Side-chain swaps in a minibinder against L-rhamnose mutarotase

The target was L-rhamnose mutarotase from Eubacteriales.

Target sequence: MKRTGIYFEVRENKREAYIQAHENIWPEMREVLNEAGIRNYSIWNLGRKLFAYYETDDEERMQAVLDSSKVYADWRERMEEFVYIEETAGRKEWPMELVFFNQGEEKEVL

Starting minibinder: GRRRRGGLSPEEEKEERLEKARERQERKQARVKRARERANALYQKAEDEFEEGSDEWNTYMDMASTLMANADKLEKEFNEDYKKAEAAILAS

The two are predicted to dock like this:
């Protein structure tokens, strides 16, 4: 199980539109995430800052699926309107370092 | 035509839309290139690390060949999308 965190930023005045786009995420984009084996994907926001978290058991398969998916490519293109995800003007996505993880006790999972 | 106050002319706006469409297509072609590079790396890993016909060799060979086929399909689809986008801009 690999756990990945990514920092990126929302563009000026695009925060609400970004949130709405995910509330109305394409069903086929959900299928791409499932096919890629991406689990427990969450995105967190504070002001203009965004923090994504996901888990995968097979990163090579995940990357192969994402790199060859038209749906994913179209989704990334759509997201360029809302967030900085290409390296332009020194802004992009940055991998974050996992500092602490606690699985929790199985008996306490609700 | 009359130039808009503080903005681009209709022809300049069309040219800007075309340039943005080319930039988007370039990024999509970069994705195809990465997919092919990954496929080639998987072929190389199979060849370098595993005996031909082993379970591991077959796994990486199958993954690589599938990824290459998908990259070819993706390239065709991106090119079709780009042609449509360009035509729509030129007709506007």
């Amino acid at each position: 199980m690999k756990r990945t965190g990514i920092y990126f930023e929302v563009r000026e005045n695009k925060r609400e539109a970004y949130i709405q786009a995910h509330e109305n995420i394409w069903p086929e984009m959900r299928e791409v995430l499932n096919e890629a084996g991406i689990r427990n994907y969450s995105i967190w926001n504070l002001g203009r800052k965004l923090f994504a978290y996901y888990e995968t058991d097979d990163e090579e398969r995940m990357q192969a699926v994402l790199d060859s998916s038209k749906v994913y490519a179209d989704w990334r293109e759509r997201m360029e309107e809302f967030v900085y995800i290409e390296e332009t003007a020194g802004r992009k996505e940055w991998p974050m370092e996992l500092v602490f993880f606690n699985q929790g006790e199985e008996k306490e999972v609700l | 035509g009359r130039r808009r106050r503080g903005g681009l002319s209709p022809e300049e706006e069309k040219e800007e839309r075309l340039e943005k469409a080319r930039e988007r297509q370039e990024r999509k072609q970069a994705r195809v290139k990465r997919a092919r590079e990954r496929a080639n790396a998987l072929y190389q890993k199979a060849e370098d690390e595993f005996e031909e016909g082993s379970d591991e060799w077959n796994t990486y060979m199958d993954m690589a060949s599938t990824l290459m086929a998908n990259a070819d399909k993706l390239e065709k689809e991106f090119n079709e999308d780009y042609k449509k986008a360009e035509a729509a801009i030129l007709a506007s």

Every structure and binding outcome here was computed, and nothing was measured.

The first variant was K28I+L67Y. Binder Lys28 had formed salt bridges with target Asp74 and Glu77, while binder Leu67 rested against target Ala64. The pair was predicted to be harmful. Ile28 only grazed the target, and Tyr67 reached target Val65 as well as Ala64. The ring may have been too bulky, though the two swaps were not separated.

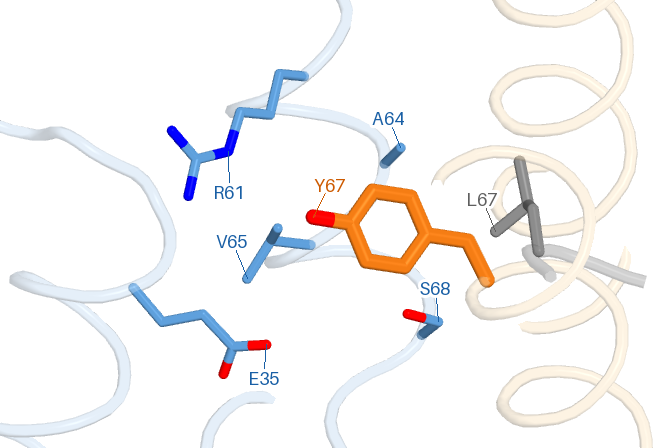
L67Y, with the old side chain in gray, the new one in orange, and target residues including Ala64 and Val65 in blue. In every panel, a dashed line is a polar contact in that particular model; the text follows the consensus of the predictions, so the two can differ.

E77L replaced the binder's own Glu77, which lay against target Lys70 from helix 2. The modelled interface improved, and this became the current lead. Leu77 kept the same partner, probably suiting the hydrocarbon stem of the lysine, whose charge was already paired with binder Asp81.

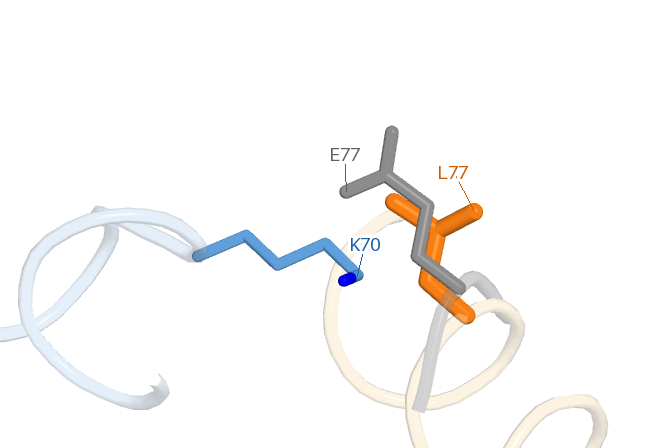
E77L beside target Lys70.

R24M+L74Q changed binder Arg24, which touched target Glu77, and binder Leu74, which sat against target Ser68 and Lys70. The variant was predicted to bind far worse, and it could not be placed reliably on the target. Either losing a positive charge near acidic residues or making a hydrophobic contact polar could have been responsible.

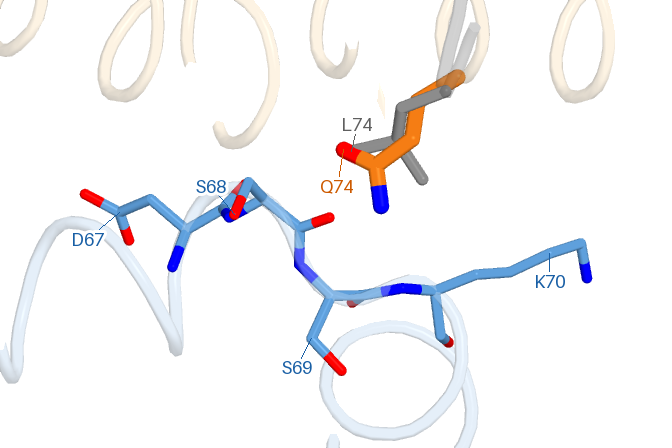
L74Q with target Asp67, Ser68, Ser69 and Lys70.

L42G removed a helix 1 side chain that just brushed target Glu60. The modelled interface deteriorated. Gly42 made no lasting contact, and binder Tyr60 lost its hydrogen bond to target Glu60. Glycine may have loosened the helix and disturbed its neighbours.

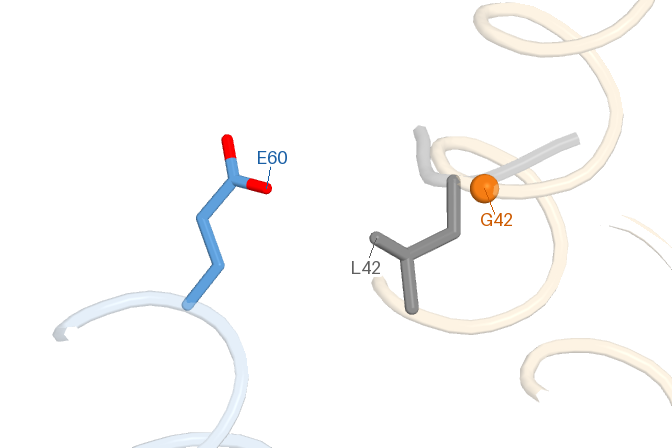
L42G near target Glu60.

Y60S shortened that tyrosine, the helix 2 partner of target Glu60. The swap was predicted to diminish binding sharply. Ser60 had no stable contact with the target, presumably because its hydroxyl could not reach as far as one carried on a ring.

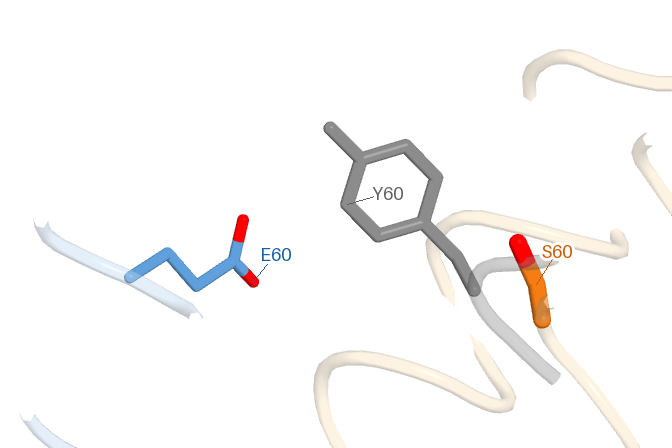
Y60S and target Glu60.

R27Y replaced a helix 1 arginine that formed a salt bridge with target Glu77 and leaned on target Glu86. It was predicted to be very harmful. Tyr27 held neither partner, suggesting that this acidic patch called for a long, positive side chain.

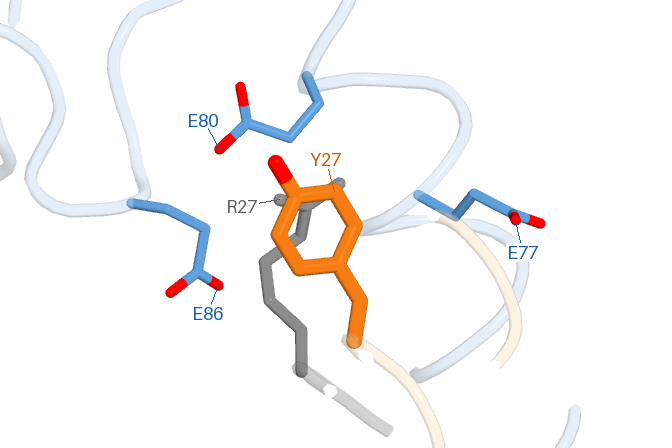
R27Y with target Glu77, Glu80 and Glu86.

N70Q lengthened binder Asn70, which lightly touched target Ser68. This variant was predicted to bind worse than the current lead. Gln70 still only skimmed Ser68, while binder Lys45 and Tyr60 lost their polar bonds to target Glu60. The local contact did not explain the result, though the longer amide may have nudged the binder aside.

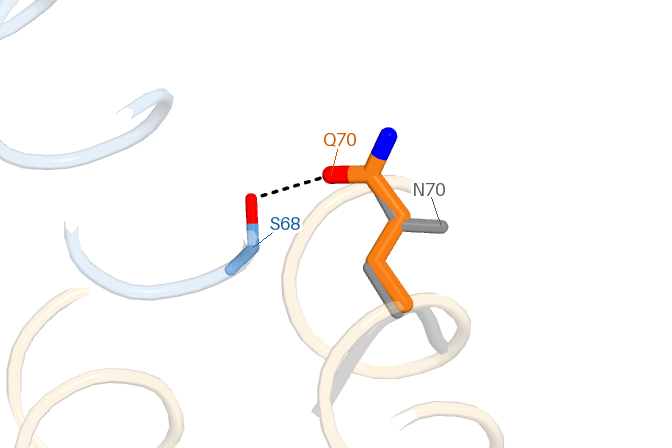
N70Q next to target Ser68.

K28R+L77I made two conservative swaps. In the current lead, binder Lys28 paired with target Asp74 and touched target Glu77, and binder Leu77 lay on target Lys70. The modelled interface deteriorated. Ile77 kept its partner, and Arg28 bridged to both acids but also approached the positive Lys70. That repulsion, or the poorer fit of a beta-branched isoleucine in a helix, may have outweighed the added salt bridge.

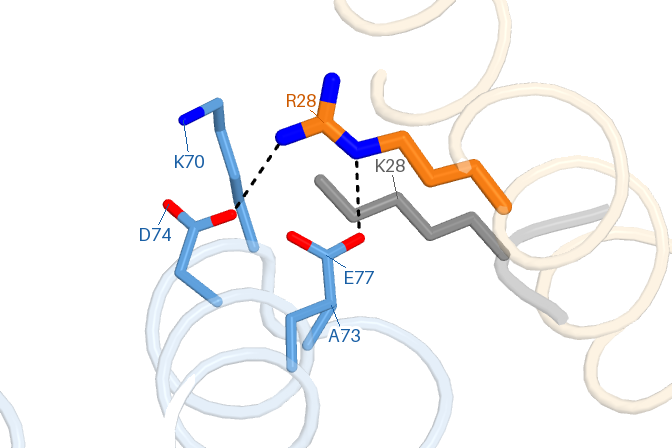
K28R among target Lys70, Ala73, Asp74 and Glu77.

K45S trimmed binder Lys45, which reached from helix 1 to form a salt bridge with target Glu60. It was predicted to diminish binding. Ser45 no longer engaged the target, and the hydrogen bond from binder Tyr60 went too, so the two residues probably held Glu60 together.

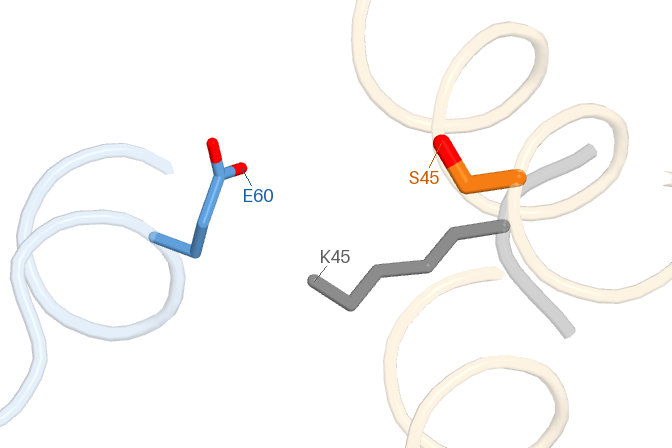
K45S and target Glu60.

R34A+A35V altered two helix 1 neighbours at target Asp67, which Arg34 grazed and Ala35 sat against. The variant was predicted to bind far worse, with no dependable binding arrangement. Valine may have crowded a spot sized for alanine, but the pair left the cause uncertain.

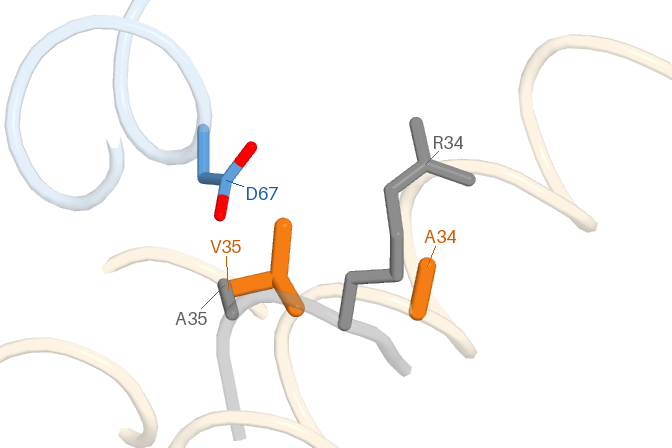
R34A+A35V beside target Asp67.

R31D reversed the charge of binder Arg31, which touched target Tyr72, Ala73 and the similarly charged Arg76. The swap was predicted to be harmless but brought no clear gain, so it was not kept. Asp31 formed a salt bridge with Arg76 while coming close to target Glu86, apparently trading one repulsion for another.

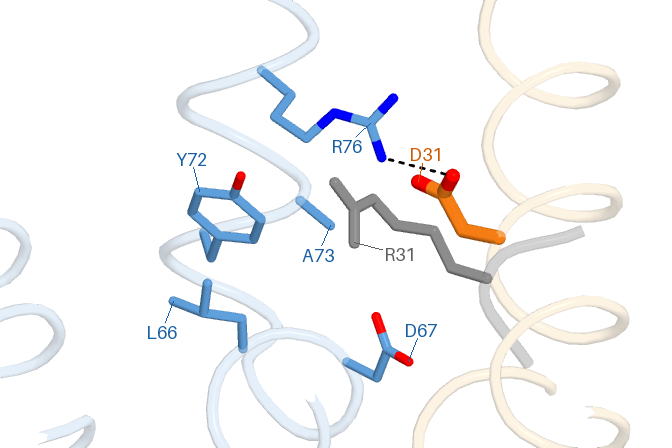
R31D with target residues including Tyr72, Ala73 and Arg76.

L67F put a ring in place of binder Leu67, the helix 2 contact for target Ala64. It was predicted to be harmful. Like the earlier tyrosine, Phe67 also reached target Val65, but binder Lys28 lost its salt bridge to target Asp74 and binder Tyr60 its hydrogen bond to target Glu60. Aromatic bulk here seemed to shift the binder at the expense of contacts elsewhere.

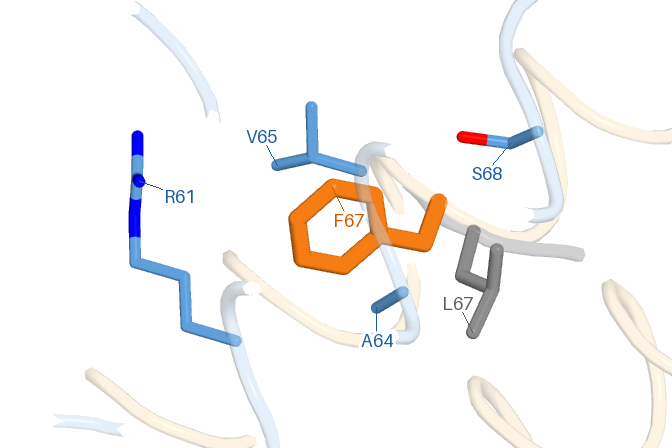
L67F with target Arg61, Ala64, Val65 and Ser68.

R34Q neutralised binder Arg34, with its glancing contact to target Asp67. It was predicted to be helpful and joined E77L in the current lead. Gln34 touched Asp67 just as lightly, while binder Arg38 now settled against that aspartate. Removing a positive charge one helical turn away may have let Arg38 sit better.

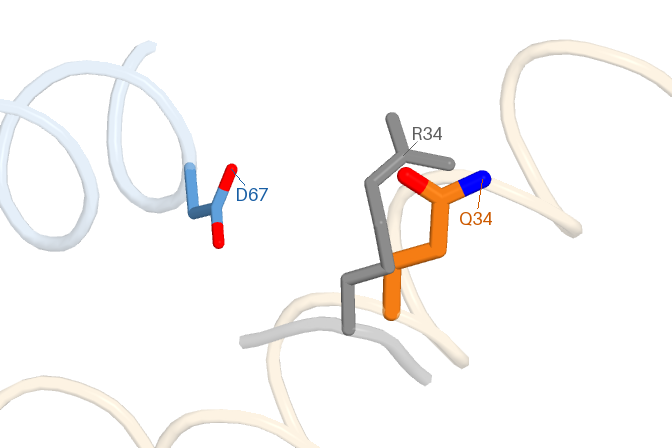
R34Q near target Asp67.

K45E reversed the charge of binder Lys45, still paired with target Glu60. The modelled interface deteriorated badly, leaving no trustworthy placement of the binder. Serine had merely removed an attraction, whereas glutamate probably added repulsion, which would fit the larger penalty.

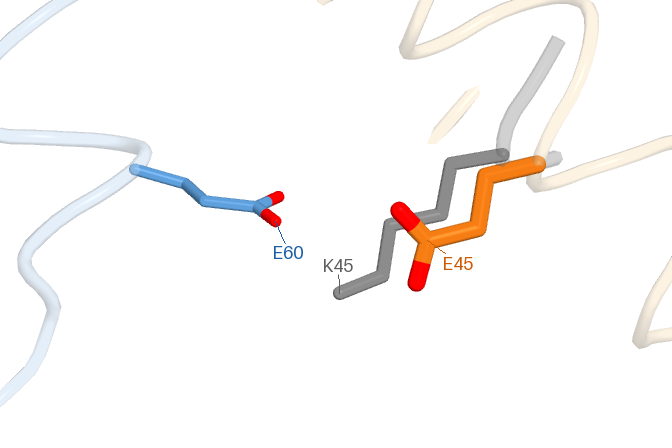
K45E and target Glu60.

Q25R+K28N changed binder Gln25, which had no regular target partner, and binder Lys28, which paired with target Asp74 and touched target Glu77. The pair was predicted to boost binding, and both swaps were carried forward. Arg25 stayed off the target, and Asn28 only brushed target Ala73 and Glu77. However, binder Arg24 now formed a salt bridge with Asp74, and binder Arg31 formed one with Glu77. A smaller residue at 28 may have made room for those arginines, although neither swap was tested alone.

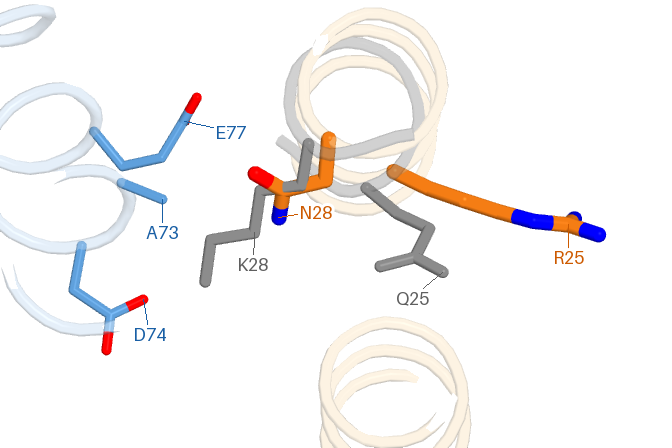
Q25R+K28N with target Ala73, Asp74 and Glu77.

R38W replaced binder Arg38, which lay along target Gln63 and formed a salt bridge with target Asp67. It was predicted to be very harmful. The binder moved to a different position, with Trp38 against target Ser69, Lys70 and Ala73. A bulky, neutral ring could not replace the charge pair, which had probably helped set the alignment.

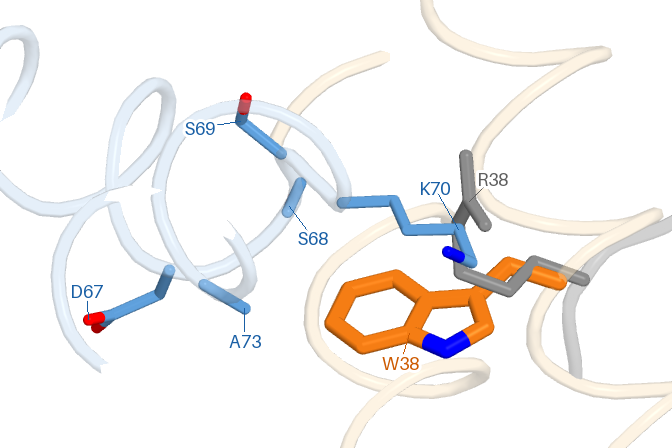
R38W, with the old binder laid onto the new pose, near target Asp67, Ser69, Lys70 and Ala73.

The best design overall carried Q25R+K28N+R34Q+E77L. It was predicted to bind far better than the start, and its interface was modelled with confidence.

Final sequence: GRRRRGGLSPEEEKEERLEKARERRERNQARVKQARERANALYQKAEDEFEEGSDEWNTYMDMASTLMANADKLEKLFNEDYKKAEAAILAS

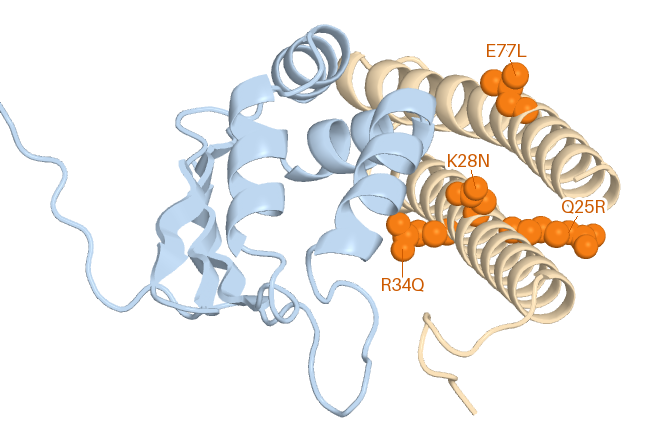
The final complex, with the target in pale blue, the binder in pale orange and the changed side chains as orange spheres.

Overall, the predictions favored long, positive side chains on helix 1 facing the target's acids: binder Arg24 at target Asp74, Arg27 and Arg31 at target Glu77, Arg38 at target Asp67, and Lys45 at target Glu60. Position 31 had tolerated aspartate in an earlier lead. More positive charge was not always better, since the best design had neutral amides at binder positions 28 and 34, with Gln34 ending up hydrogen bonded to target Asp67.

On helix 2, the predictions favored Tyr60 and Asn70 for hydrogen bonds to target Glu60 and Ser68, respectively, and Leu67 over target Ala64. Binder Leu74, Leu77 and Phe78 gave target Lys70 a hydrophobic surround, while binder Asp81 met its charge. The single swaps argued against aromatic rings at binder positions 27, 38 and 67, glycine at 42, serine at 45 or 60, a longer amide at 70, and especially an acid at 45, opposite target Glu60.